# Side-chain substitutions in a nanobody against a Dabb family protein

The target is a bacterial protein of the Dabb family, possibly just one domain of it.

Target sequence: MAIRHVFLWNVTPDADPVFVLNRLNELPDTIPGALSWTSGAHQGEEGNSGALWQYALVADYPSMEALEAYSDHPFHQQVVEELLPFFADRAVCDFALGEAEASN

Starting nanobody: QVQLVESGGGSVQAGGSLRLSCAASGSASWVDLYGWFRQAPGKEREGVAALSTGSGSTYYADSVKGRFTVSLDNAKNTVYLQMNSLKPEDTALYYCAARFFAVSIKLTPSSYFYWGQGTQVTVSA

The two are predicted to dock like this:
């Protein structure tokens, strides 16, 4: 069953947000298995209790096992450890897709 | 980076109890998953128990289910392993482990990136 991985984040005030976004986008270039990968900056004024999530990525994987393999990949660990000082906060929601909703 | 320090190991007779502690420091507030592992001499390191910091969900190896309880004190960034009804086969070096960005609860050592040095538990017949 395909899984949609949604990752939202904010950066610390002194972080370079473009560097963070670009570094995260290297993940699908090195780690195989994503059916799709889309990311970007928040547009508009809708927020979360008066605060905004600044950035999001959305990636689809063919199964929970494929998503786990991505998360366990050594390059994922490397990128996460490098970026951790620049994250102010994050949120994750992983949910199952019906076969008709899986893209690619 | 996360530093993990285990304590509370010791010698106990079969049927007894011990409580292990694992104090986490550094970037510990970002930890998604804590695990307890053990390694007896001549054996591979095996998973014992795991706890998700987000949901509070726990998972146990079949060999310890019903006897061991993993818990977390978020204010102290300290993970505990309460071990009851101890058996000689529980004798091992016990390790605390942690990771960031865990997708799921697992008891495989390769899923964890930060490790303590271990605390010895010895159970006499």
């Amino acid at each position: 069953m395909a899984i949609r991985h949604v990752f939202l984040w904010n950066v610390t005030p002194d972080a370079d947000p473009v560097f963070v976004l670009n570094r995260l986008n290297e993940l699908p270039d090195t780690i195989p298995g994503a059916l799709s990968w889309t990311s970007g900056a928040h547009q508009g004024e809708e927020g979360n209790s008066g605060a905004l999530w600044q950035y999001a990525l959305v990636a689809d994987y063919p199964s929970m096992e494929a998503l786990e393999a991505y998360s366990d990949h050594p390059f994922h660990q490397q990128v996460v450890e490098e970026l951790l000082p620049f994250f102010a906060d994050r949120a994750v929601c992983d949910f199952a897709l019906g076969e008709a909703e899986a893209s690619n | 980076q996360v530093q993990l320090v285990e304590s509370g190991g010791g010698s106990v007779q079969a049927g007894g109890s011990l409580r292990l502690s694992c104090a986490a420091s550094g970037s510990a507030s970002w930890v998604d998953l804590y695990g307890w592992f053990r390694q007896a001499p001549g054996k591979e390191r095996e998973g014992v128990a795991a706890l998700s910091t987000g949901s509070g969900s726990t998972y146990y190896a079949d060999s310890v289910k019903g006897r061991f309880t993993v818990s977390l004190d978020n204010a102290k960034n300290t993970v505990y392993l309460q071990m009851n009804s101890l058996k000689p086969e529980d004798t091992a070096l016990y390790y605390c482990a942690a990771r960031f960005f865990a997708v799921s609860i697992k008891l495989t050592p390769s899923s964890y990136f930060y490790w303590g040095q271990g605390t010895q538990v010895t159970v006499s017949a």

The site combines target helix residues from M64 to L84 with loop residue F87 and strand residues including F7, A88, D89 and R90. The binder reaches it through CDR1 and CDR3.

Structures and outcomes alike are computed predictions, with no assay behind them. Numbering is sequential along each chain, not an antibody scheme. Each variant is made from the incumbent, the best binder so far, and compared with it.

## V103→W

Problem: Binder V103, in CDR3, rests against target L67, E68 and S71. How does tryptophan fare there?

Solution: The variant scores below the incumbent. W103 reaches target M64 and hydrogen-bonds to D94 but leaves S71, and binder R99 and F101 each lose a hydrogen bond to S71. The bulky ring probably displaces the loop.

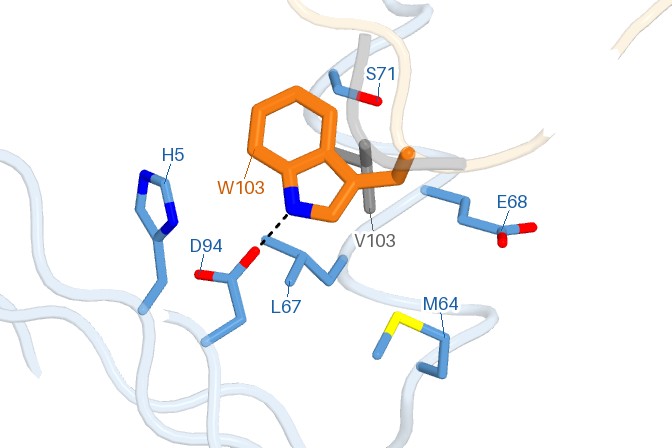
V103→W, with the old side chain gray, the new one orange, and target residues including M64, L67, E68 and D94 blue. In every panel, a dashed line is a polar contact in that particular model; the text counts only contacts that most of the models share.

## R99→K

Problem: In CDR3, binder R99 hydrogen-bonds to target S71 and forms a salt bridge with D72. What does lysine do?

Solution: It is predicted to strengthen binding, and K99 is carried forward. The same bonds remain, so the contacts do not explain the gain. A compact charged tip may simply fit better.

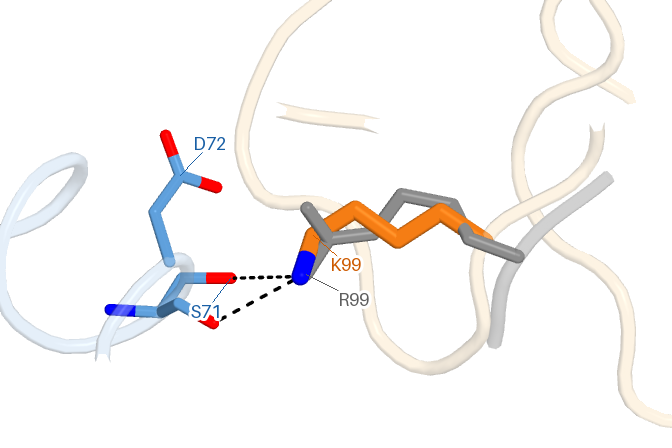
R99→K with target S71 and D72.

## F101→L and F113→M

Problem: Within CDR3, binder F101 nestles among target F7, H76, V80, F87 and R90, while F113 touches D72 and Q77. What follows if both rings go?

Solution: The pair is inferior by the score. L101 loses target H76 and F87, and M113 loses D72, although binder S110 and S111 gain backbone hydrogen bonds to target Q77. Leucine may underfill its hydrophobic patch, but neither substitution is isolated.

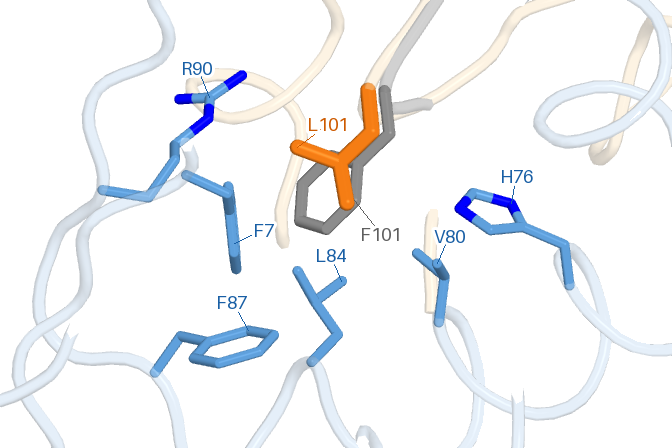
F101→L with target F7, H76, V80, F87 and R90.

## W30→Y and F101→W

Problem: Binder W30, in CDR1, lies across target L84 and F87 through R90, and F101 covers the patch around target F7. How do different aromatics compare?

Solution: Together they are predicted to destabilize the complex. Y30 retains only target L84, while W101 trades H76 for L84. Lost coverage at binder position 30 is a plausible cause, though both changes may contribute.

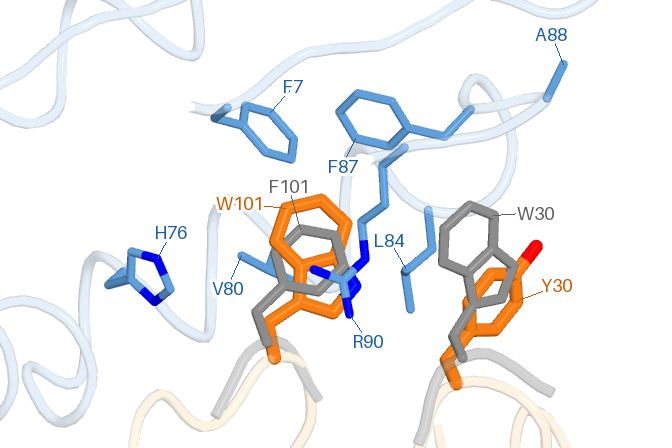
W30→Y and F101→W with target F7, V80, L84, F87 and R90.

## F100→I

Problem: Binder F100, in CDR3, leans on target V80 and L84. What is the effect of isoleucine?

Solution: This variant is superior by the score and becomes the incumbent. I100 only grazes those two residues, so its contacts do not account for the result. A smaller, branched side chain may help the loop settle.

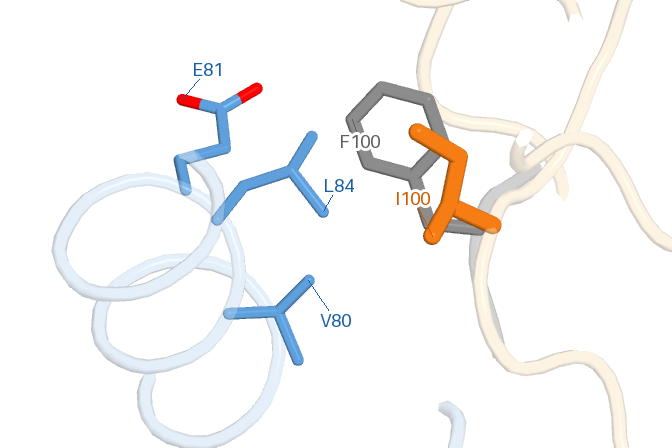
F100→I with target V80, E81 and L84.

## A102→V

Problem: Binder A102, in CDR3, just brushes target S71. What happens with valine?

Solution: Binding is predicted to weaken, so alanine stays. V102 finds no lasting partner, and binder K99 stops packing against target S71. The added branch may disturb the local loop shape.

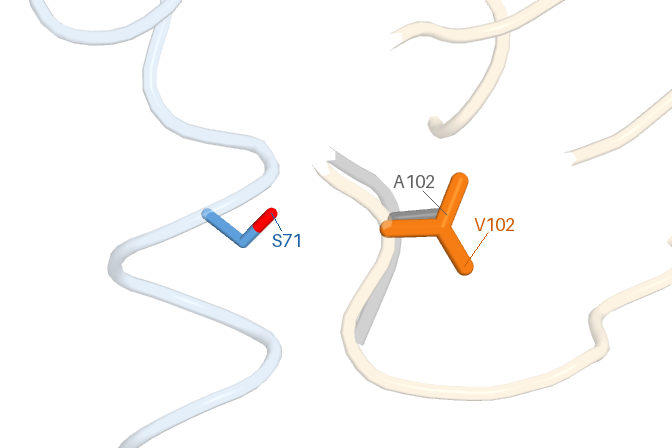
A102→V with target S71.

## W30→Q and F101→D

Problem: Binder W30 spans target L84 and F87 through R90, and F101 contacts F7, V80, F87 and R90. How do polar replacements score?

Solution: They fall far below the incumbent. Q30 holds only target L84. D101 keeps the backbone hydrogen bond to target S71 and gains a salt bridge with R90, but loses the ring's packing. One charge pair apparently cannot replace so much nonpolar contact.

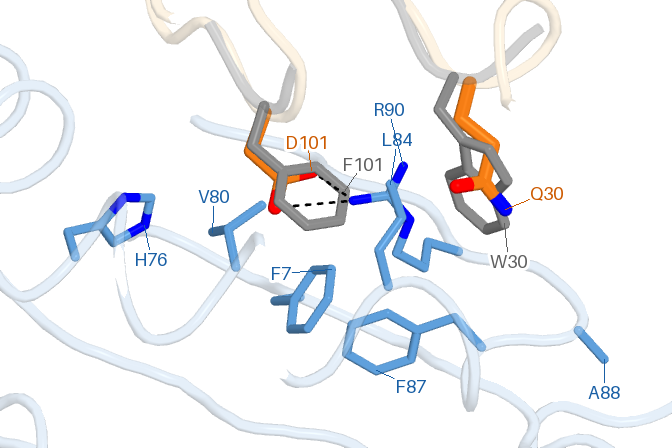
W30→Q and F101→D with target F7, V80, L84, F87 and R90.

## S111→Y

Problem: Binder S111, in CDR3, hydrogen-bonds to target D72. What does tyrosine bring?

Solution: The substitution is predicted to be severely damaging. Y111 presses against D72 without that bond, binder K99 loses its packing and a hydrogen bond at target S71, and binder W30 leaves target A88. The ring probably crowds this polar cluster.

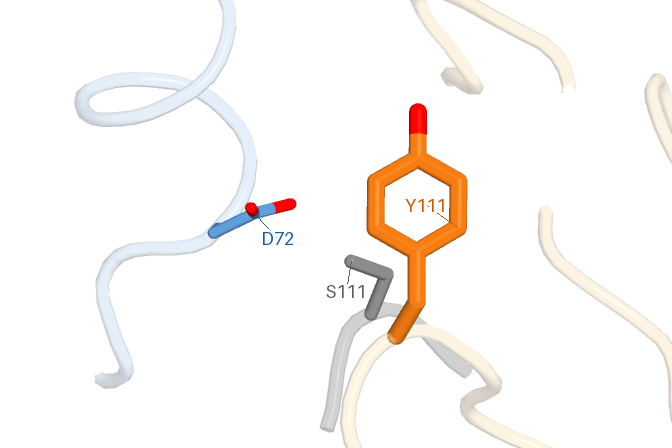
S111→Y with target D72.

## S104→Y and F113→Y

Problem: In CDR3, binder S104 hydrogen-bonds to target E68, and F113 rests on D72 and Q77. How do two tyrosines fare?

Solution: The variant is greatly inferior by the score. Y104 touches target M64 and E68 but forfeits the hydrogen bond, while Y113 keeps only Q77. Losing the serine's bond may matter, but the two effects cannot be separated.

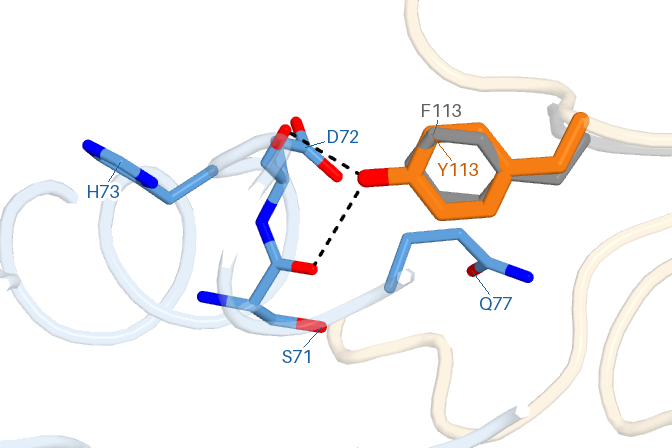
F113→Y with target S71, D72, H73 and Q77.

## S27→P

Problem: Binder S27, in CDR1, makes glancing contact with target L84. What does proline do?

Solution: It is predicted to be tolerated, with no clear gain, and the incumbent stands. P27 settles against L84, a nonpolar contact that seems too minor to matter alone.

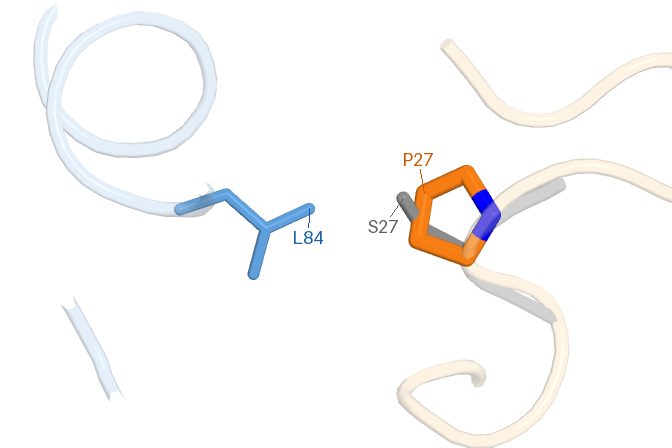
S27→P with target L84.

## S52→A

Problem: Binder S52, in CDR2, has no persistent contact with the target. What follows from removing its hydroxyl?

Solution: The variant scores level with the incumbent and is not kept. A52 also stays clear of the target, which probably explains the indifference.

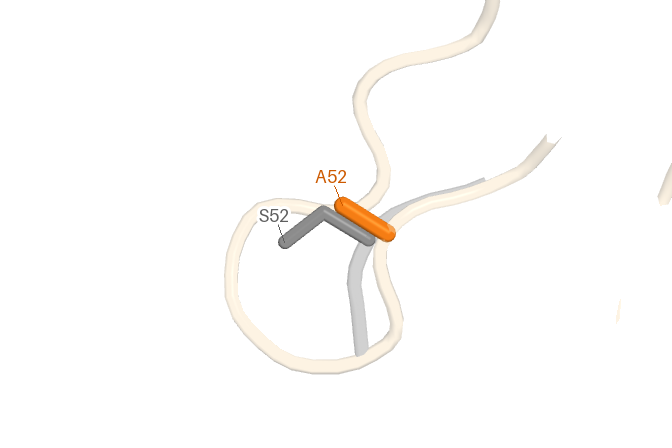
S52→A, with no target residue near enough to draw.

## F113→I

Problem: The ring of binder F113 meets target D72 and Q77. How does isoleucine compare?

Solution: The score is essentially unchanged, so F113 remains. I113 contacts target Q77 and E81. Binder K99 gains a hydrogen bond to Q77, while binder Y114 loses its bond to E81. These and other shifts appear to cancel, suggesting that the ring is dispensable.

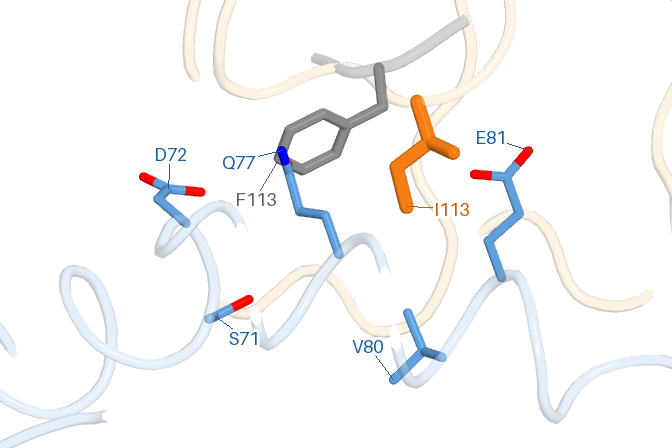
F113→I with target D72, Q77 and E81.

## W30→F

Problem: Binder W30 covers target L84, F87, A88, D89 and R90, with a backbone hydrogen bond to R90. What is the outcome with phenylalanine?

Solution: The complex is predicted to be destabilized. F30 keeps all those contacts except A88, and a few others appear elsewhere. A single ring probably covers this surface less fully than tryptophan's two.

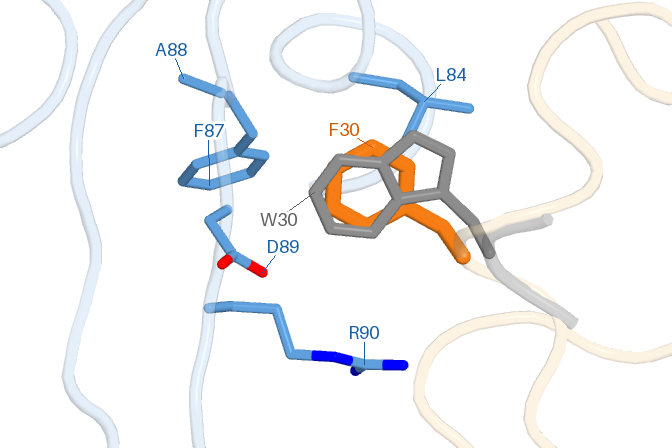
W30→F with target L84, F87, A88, D89 and R90.

## F101→M and Y114→F

Problem: Binder F101 sits against target F7, V80, F87 and R90. Binder Y114, at the end of CDR3, hydrogen-bonds to target Q77 and E81. How does this pair of substitutions fare?

Solution: Binding is predicted to weaken sharply. M101 loses target R90, and F114, lacking a hydroxyl, loses steady contact altogether. The missing hydrogen bonds are a likely cost, though methionine may share the blame.

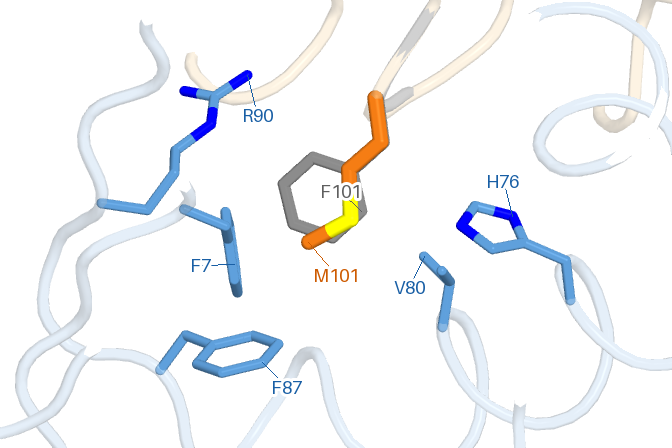
F101→M with target F7, V80, F87 and R90.

## S27→P and Y114→H

Problem: Binder S27 skims target L84, while Y114 bonds to target Q77 and E81. What do proline and histidine do together?

Solution: They are predicted to be advantageous, and both enter the incumbent. P27 packs against L84, H114 keeps a hydrogen bond to E81, and binder K99 gains hydrogen bonds to target S71 and Q77. Since proline alone is neutral, histidine or the combination probably supplies the gain, perhaps by leaving K99 more room.

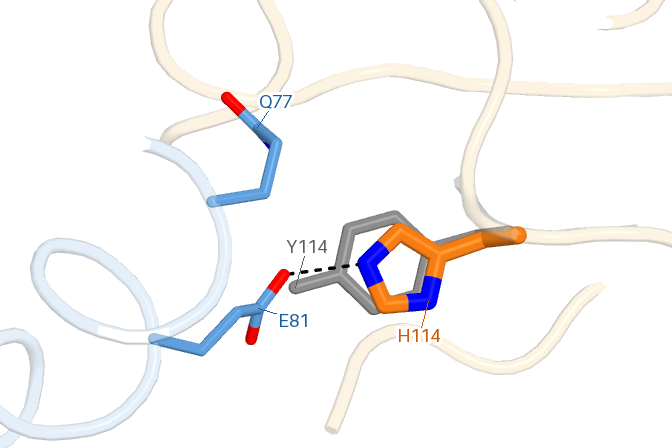
Y114→H with target Q77 and E81.

## W30→Y

Problem: Binder W30 still lies over target L84 and F87 through R90. How does tyrosine fare as a lone substitution?

Solution: It scores below the incumbent, so tryptophan stays. Y30 hydrogen-bonds to the backbone of target F87 and D89, but its packing shrinks to L84 and R90, and binder K99 loses its bond to target Q77. As with phenylalanine, reduced coverage is the likely cost.

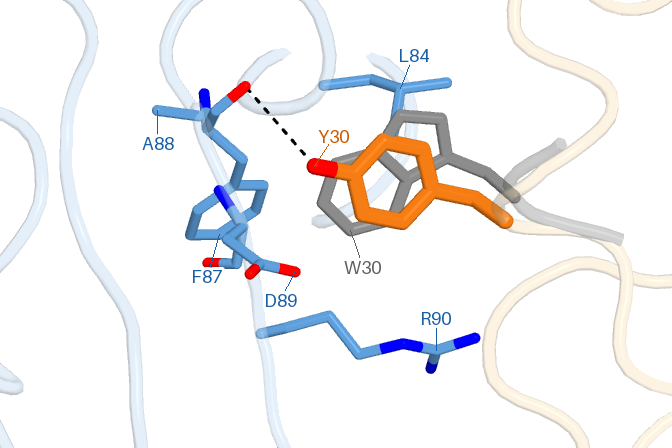
W30→Y with target L84, F87, A88, D89 and R90.

## The resulting design

The best design carries S27→P, R99→K, F100→I and Y114→H. It scores far above the start, and its interface is predicted with confidence.

Final nanobody: QVQLVESGGGSVQAGGSLRLSCAASGPASWVDLYGWFRQAPGKEREGVAALSTGSGSTYYADSVKGRFTVSLDNAKNTVYLQMNSLKPEDTALYYCAAKIFAVSIKLTPSSYFHWGQGTQVTVSA

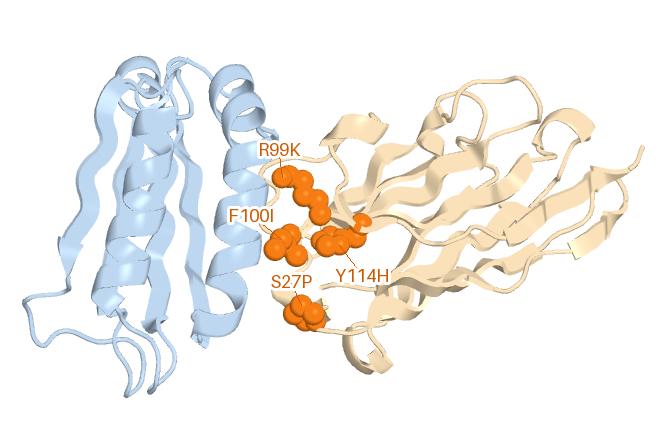
The whole final complex, with the target pale blue, the binder pale orange and the side chains that differ from the start as orange spheres.

## What this target wants from a binder

The predictions favor broad aromatic coverage at binder positions 30 and 101. Tryptophan suits position 30, over target L84 and F87 through R90, with binder D32 forming a salt bridge to R90. Phenylalanine appears to suit position 101, against target F7, V80 and F87, although every replacement there comes with a second substitution.

Along the target's helices, the predictions favor compact side chains and polar partners. Binder I100 lies against target V80, E81 and L84, and binder V103 against M64, L67, E68 and S71. Binder K99 and K106 supply positive charge to target D72, with K106 also reaching E68. Binder S104, S111 and H114 hydrogen-bond to target E68, D72 and E81, respectively.

Binder positions 27, 52 and 113 allow some latitude. The changes to avoid, by these predictions, are smaller rings at 30 and added bulk at 102, 103 or 111. Paired variants also caution against polar replacements at 30 and 101, tyrosine at 104, and a side chain at 114 that cannot hydrogen-bond.